Mutating a minibinder against a DUF2017 protein

The target is a DUF2017 domain-containing protein from Acidimicrobiia.

Target sequence: MALFGSRSNPVARRRSDGSFDLVLAPELRETIGALLGELDELVAEGPGDPSLRRLAPPAYLDDADKDAEYQLLAGDELRSSRQQAIAAVQGSLAKDRLSEDDLWAWLQSLNALRLVVGTRLGIDDDHHEHDPDAEGPDAGLWSIYDFATWLQYSVLKALGG

Starting binder sequence: MSLKERLEKELSKVYDEFYEEYKDDKPALTLVLIALIGAYKRLVSYADDKDVDIKGYAAYVKESLSILGHPFKKLEQ

Every structure and outcome here is a computer prediction, with no laboratory measurement behind it.

Problem 1. Binder T30 rests on target L156. Binder Y60 hydrogen bonds to the backbone of target R53 and lies against R54, P57 and P58. How do T30V and Y60E together alter the interaction?

Solution. The predicted interaction is essentially unaltered, so the starting design remains the reference, the best design so far. V30 only grazes target L156. E60 touches target P58 and forms a salt bridge with R54, while binder E63 loses its own. Trading one bridge for another may leave little net change.

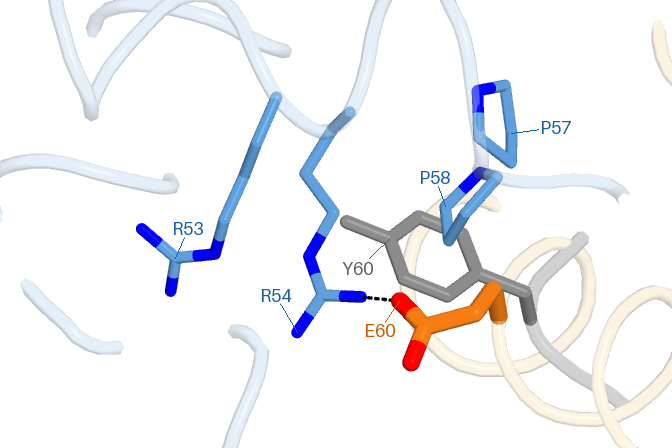
Y60E beside target R53, R54, P57 and P58, with the old side chain gray, the new one orange and target residues blue. Each close-up shows one of several predicted models, with close polar atoms joined by dashes; a bond that most other predictions lack is treated as absent in the text.

Problem 2. Binder Y46, in helix 2, lies against target Y70, L73, A74 and E77, and binder E63, in helix 3, pairs with target R54. Would Y46E with E63L strengthen the grip?

Solution. No, the predicted grip is far weaker, and the binder cannot be placed reliably. Putting a charge on a largely nonpolar patch and removing a salt bridge could each be costly.

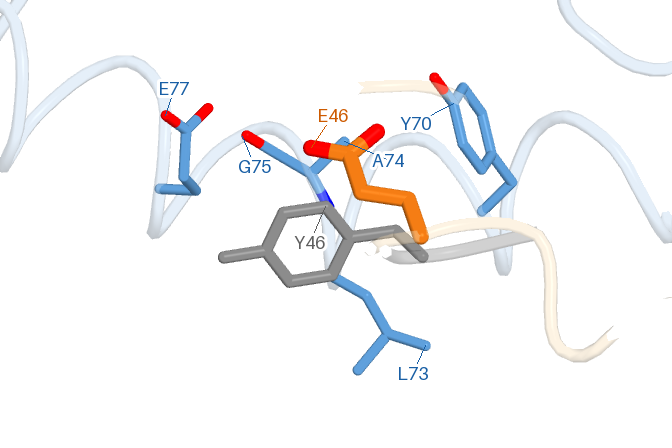
Y46E, overlaid on the reference pose, near target Y70, L73, A74 and E77.

Problem 3. Binder L43, in helix 2, sits against target A59 and Y70, while binder H70, in helix 3, just brushes target E129. Should we expect L43W with H70L to boost binding?

Solution. No, expect a decline. The pose is too uncertain to show new contacts. Tryptophan may be too bulky for position 43, but its effect cannot be separated from that of H70L.

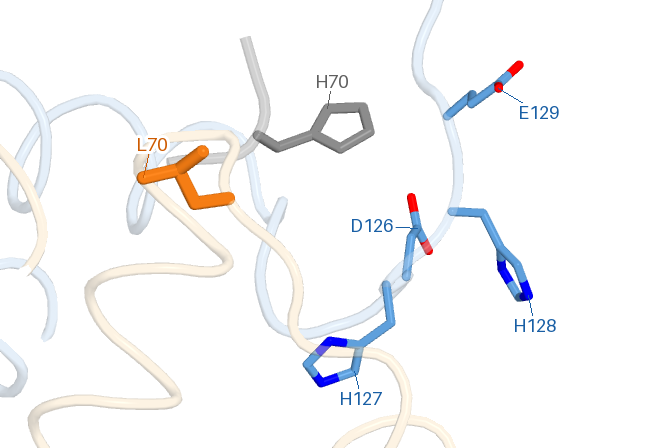
H70L near target D126, H127, H128 and E129.

Problem 4. Binder D25, in a loop, scarcely reaches target Y153, and binder G69, in helix 3, has no lasting target contact. How do D25N and G69L alter the interaction?

Solution. The predicted interaction is greatly enhanced, and this variant becomes the reference. N25 hydrogen bonds to target Y153, L69 still has no steady partner, and binder D48 gains a salt bridge with target K66. A neutral amide may suit the tyrosine better than a charge does, and leucine may steady the helix, but this trial isolates neither.

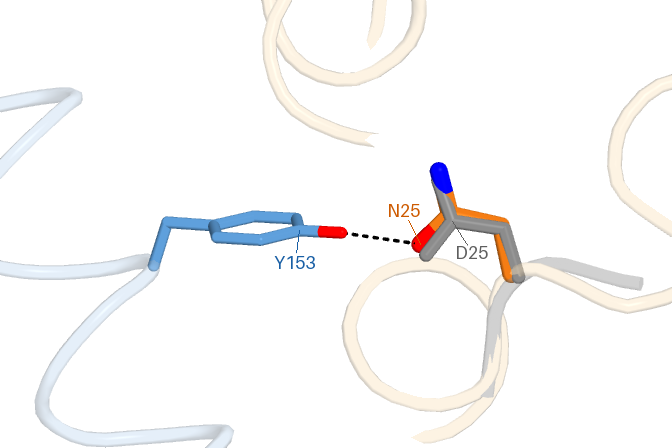
D25N beside target Y153.

Problem 5. Binder F72, in the loop after helix 3, nestles against target T149, Y153 and L156. Would F72N strengthen the grip?

Solution. No, it greatly weakens the modelled grip. N72 merely skims target P132, and binder P71 comes away from target T149. The phenyl ring probably anchors this loop by covering a nonpolar helix face, which a small polar amide cannot do.

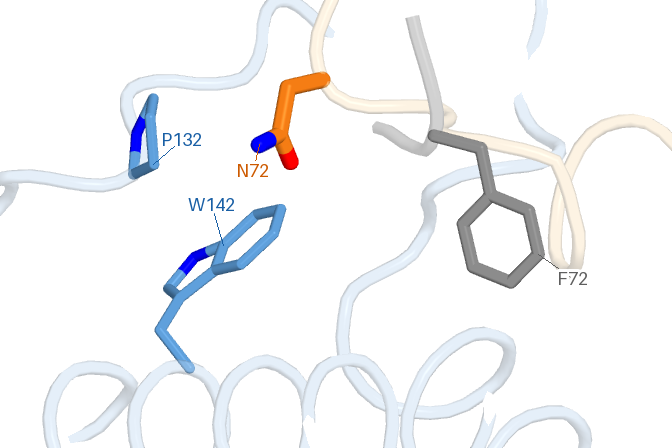
F72N near target P132 and W142, with the old binder overlaid on the new pose.

Problem 6. Binder R42, in helix 2, leans on target L78, and binder A47, just past that helix, touches target Y70. Should we expect R42W with A47V to boost binding?

Solution. No, expect a steep decline. No dependable pose emerges, so contacts cannot explain it. Either the broad indole or the branched valine might crowd the target.

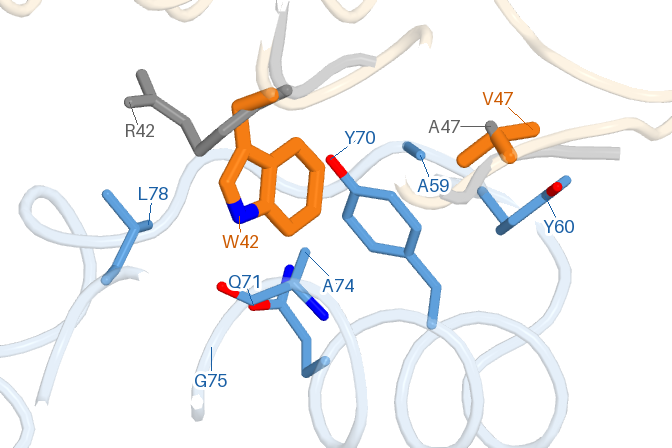
R42W and A47V, overlaid on the reference pose, near target A59, Y60, Y70, A74 and L78.

Problem 7. Binder N25 hydrogen bonds to target Y153. How does N25V alter the interaction?

Solution. The predicted interaction is greatly diminished, and the binder's placement becomes uncertain. A valine side chain cannot hydrogen bond and may also fit the loop poorly. This single mutation suggests that position 25 mattered in trial 4.

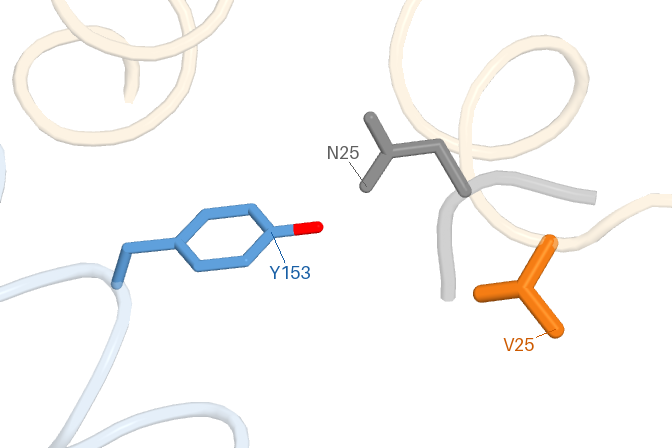
N25V, overlaid on the reference pose, beside target Y153.

Problem 8. Binder K26 grazes target G160. Binder L68, in helix 3, sits against target N111, R114 and L115, with a backbone hydrogen bond to R114. Would K26H with L68E strengthen the grip?

Solution. No, the predicted grip weakens. H26 has no steady contact. E68 keeps the backbone bond, touches target L115 and hydrogen bonds to N111. Binder H70 gains target H128, but binder I67 loses target L115. Burying a carboxylate may cost more than the new bond repays, though K26H could contribute.

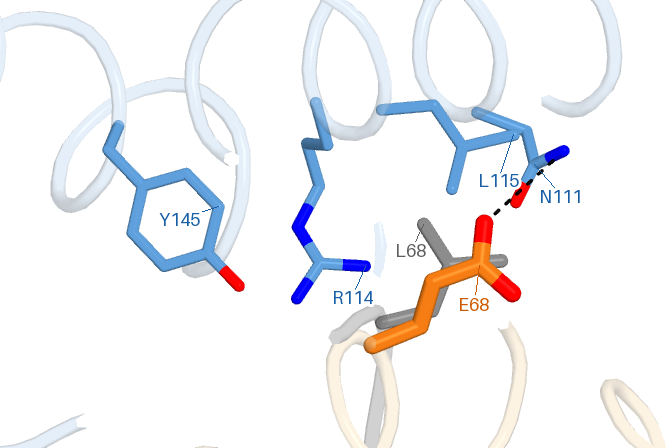
L68E among target N111, R114, L115 and Y145.

Problem 9. Binder loop residue D48 has a backbone hydrogen bond to target Y60 and a salt bridge with K66. Binder L68 again contacts target N111, R114 and L115. Should we expect D48I with L68E to boost binding?

Solution. No, a decline is expected. I48 keeps the backbone bond and lies against target Y60, K66, E69 and Y70. Binder D49 replaces D51 in pairing with target K66, while binder L43 and A47 lose target A59 and Y70, respectively. E68 behaves as before. Being common to both declines, L68E is the likelier cause, although it is never tested alone.

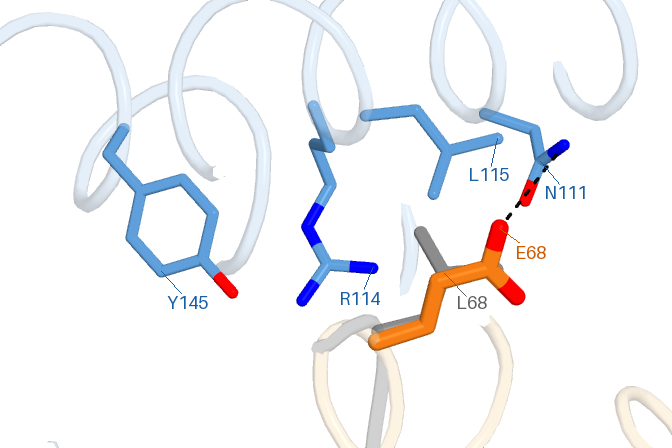
L68E beside target N111, R114, L115 and Y145.

Problem 10. Binder L43 fits against target A59 and Y70. How does L43K alter the interaction?

Solution. The computed interaction is sharply diminished. K43 hardly reaches either partner, binder A47 leaves target Y70, and binder D48 loses its bonds to target Y60 and K66. Together with trial 3, this suggests a site suited to a medium-sized nonpolar side chain.

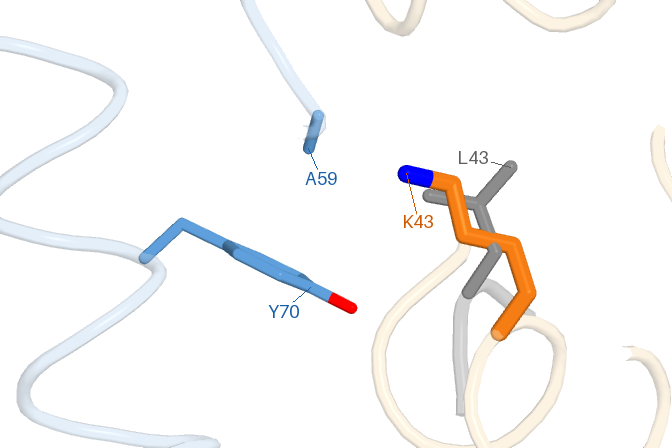
L43K beside target A59 and Y70.

Problem 11. Binder L75, in the terminal loop, rests on target T149 and Y153. Would L75K strengthen the grip?

Solution. No, it loosens the predicted grip. K75 makes no lasting contact, and binder F72 loses target L156. In this version of the loop, leucine probably helps hold its neighbors against the target helix.

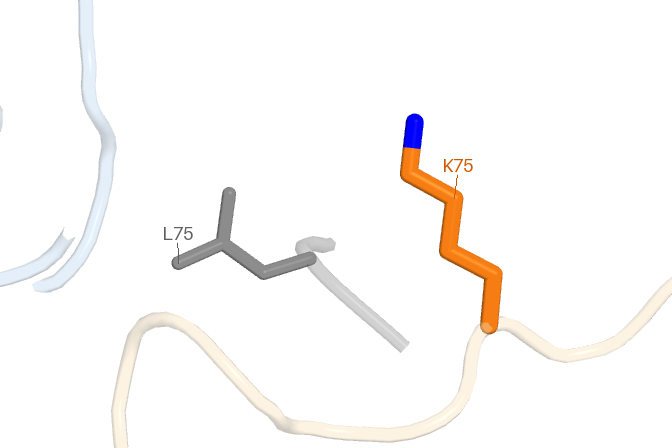
L75K, with the old binder overlaid on the new pose and no target residue near enough to draw.

Problem 12. Binder A35, in helix 2, has no steady contact with the target. Should we expect A35N to boost binding?

Solution. Yes, a boost is predicted, and A35N joins D25N and G69L in the reference. N35 hydrogen bonds to target N111, and binder V52 gains contact with target A59. The longer amide side chain apparently reaches a polar partner that alanine cannot use.

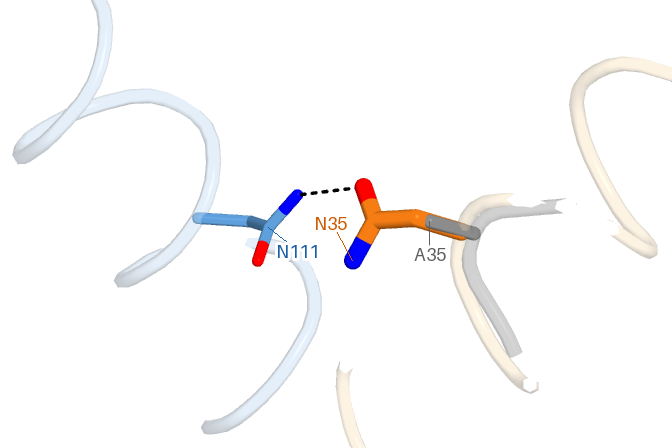
A35N beside target N111.

Problem 13. Binder L31, in helix 2, lies on target Q152 and L156, and binder loop residue D51 forms a salt bridge with target K66. How do L31G and D51N alter the interaction?

Solution. The predicted interaction is diminished. G31 only brushes target L156, and N51 rests on target Y60 without the bridge. Other contacts shift both ways, with binder P27 gaining target K157 and binder I67 losing target G118. Lost packing, a more flexible helix or the missing charge could be responsible.

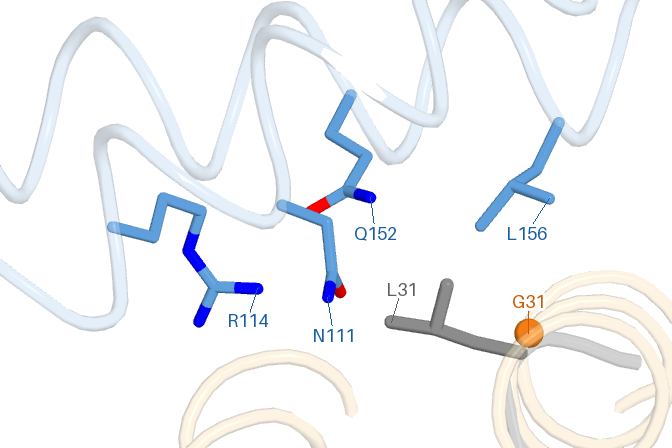
L31G near target N111, R114, Q152 and L156.

Problem 14. Binder R42 touches target L78, and binder L75 touches target T149 and Y153. Would R42Y with L75Y strengthen the grip?

Solution. No, predicted binding stays roughly where it was, and the reference stands. Both tyrosines keep the old partners and Y42 adds target E77, while binder V52 loses target A59. The rings seem to supply much the same packing as the side chains they replace.

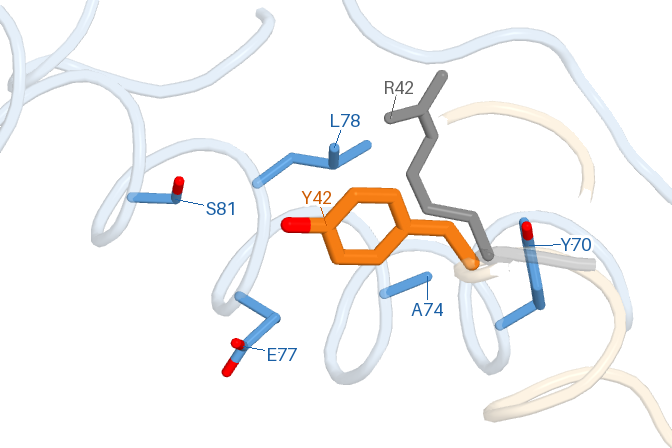
R42Y near target Y70, A74, E77, L78 and S81.

Problem 15. Binder Y46 covers target Y70, L73, A74 and E77, and binder H70 now rests on target H128. Should we expect Y46F with H70F to boost binding?

Solution. No, expect little change, and neither mutation is kept. F46 retains the same partners, suggesting that the ring matters more than its hydroxyl. F70 reaches target I123, W142 and Y145, but binder I67 loses target G118, binder L75 loses target T149, and binder E63 approaches the like-charged target D125. These changes may cancel.

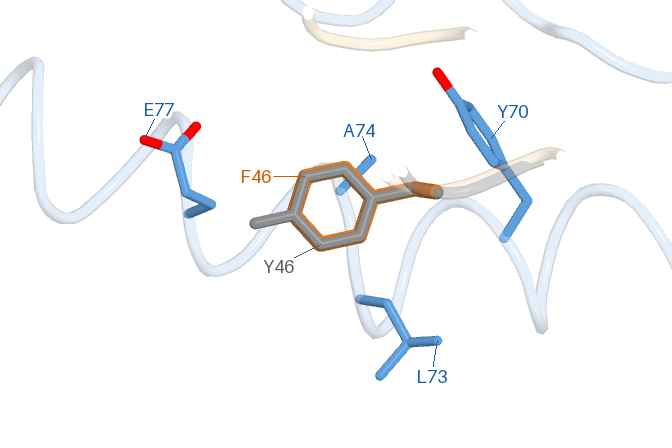
Y46F beside target Y70, L73, A74 and E77.

Problem 16. Binder I34, in helix 2, meets target W104, and binder L75 meets target T149 and Y153. How do I34T and L75Y alter the interaction?

Solution. They leave the modelled interaction about the same, and the reference is unchanged. T34 still meets target W104, perhaps because threonine keeps a branched shape and a methyl group. Y75 adds target W150, while binder I67 loses target G118.

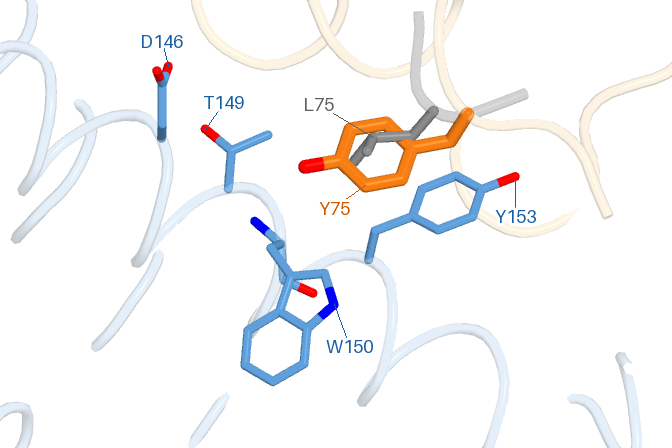
L75Y near target D146, T149, W150 and Y153.

Problem 17. With binder L75 still against target T149 and Y153, would L75F alone strengthen the grip?

Solution. No, predicted binding holds about level, so leucine stays. F75 keeps both partners and also reaches target W150. As with tyrosine, the ring brings no evident benefit, perhaps because leucine already covers the useful surface.

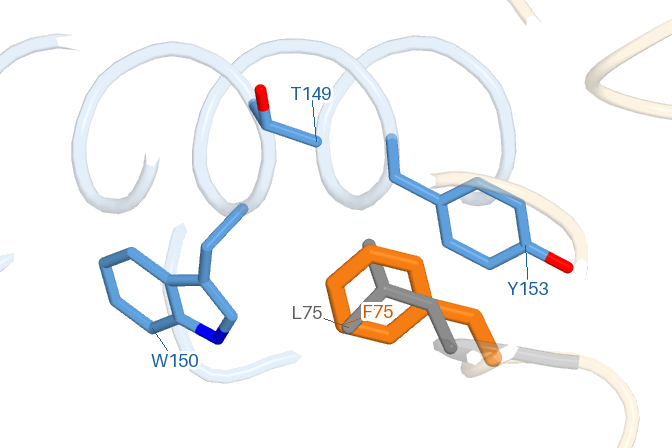
L75F beside target T149, W150 and Y153.

Problem 18. Binder P71, just after helix 3, lies against target Y145 and T149, and binder L75 against target T149 and Y153. Should we expect P71G with L75K to boost binding?

Solution. Yes, a boost is expected, and both mutations enter the reference. G71 makes a backbone hydrogen bond to target Y145, while K75 again has no steady partner. Binder H70 settles against target W142 and Y145, and binder P27 reaches target K157. Since L75K alone hurts an earlier reference, P71G is the likelier source of the gain, perhaps by freeing the loop to reseat without needing leucine. It is not tested alone, however, and the mutations may cooperate.

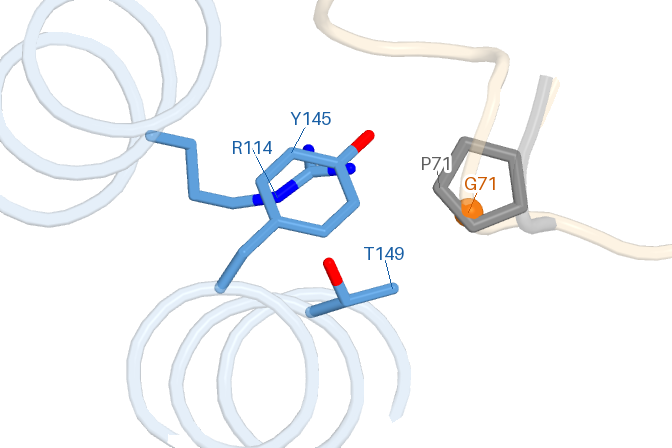
P71G near target R114, Y145 and T149.

This last variant is the best overall. It carries D25N, A35N, G69L, P71G and L75K, and is predicted to bind far better than the starting design.

Final binder sequence: MSLKERLEKELSKVYDEFYEEYKDNKPALTLVLINLIGAYKRLVSYADDKDVDIKGYAAYVKESLSILLHGFKKKEQ

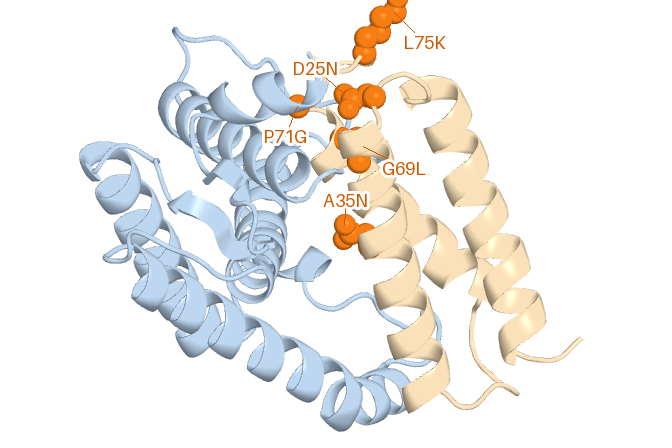
The final complex, with the target pale blue, the binder pale orange and side chains that differ from the start as orange spheres.

Against this target, the predictions favor nonpolar anchors supported by well-placed hydrogen bonds. The clearest anchors are an aromatic ring at binder position 72, against target T149, Y153 and L156, and a medium-sized nonpolar side chain at binder position 43, against target A59 and Y70. Paired mutations suggest, less firmly, keeping a ring at binder position 46 for the patch around target L73, and leucines at binder positions 31 and 68 for target L156 and L115, respectively.

For hydrogen bonds, the predictions favor asparagine at binder positions 25 and 35, facing target Y153 and N111. Glycine at binder position 71, whose backbone bonds to target Y145, is favored alongside K75. With binder P71 in place, position 75 does better with leucine or an aromatic ring than with lysine.

The changes predicted to be worth avoiding in the binder are a charge at position 43 and probably 68, a small polar residue at 72, and loss of the amide at 25. Tryptophan at 42 or 43 is also suspect, though each is tried only with another mutation.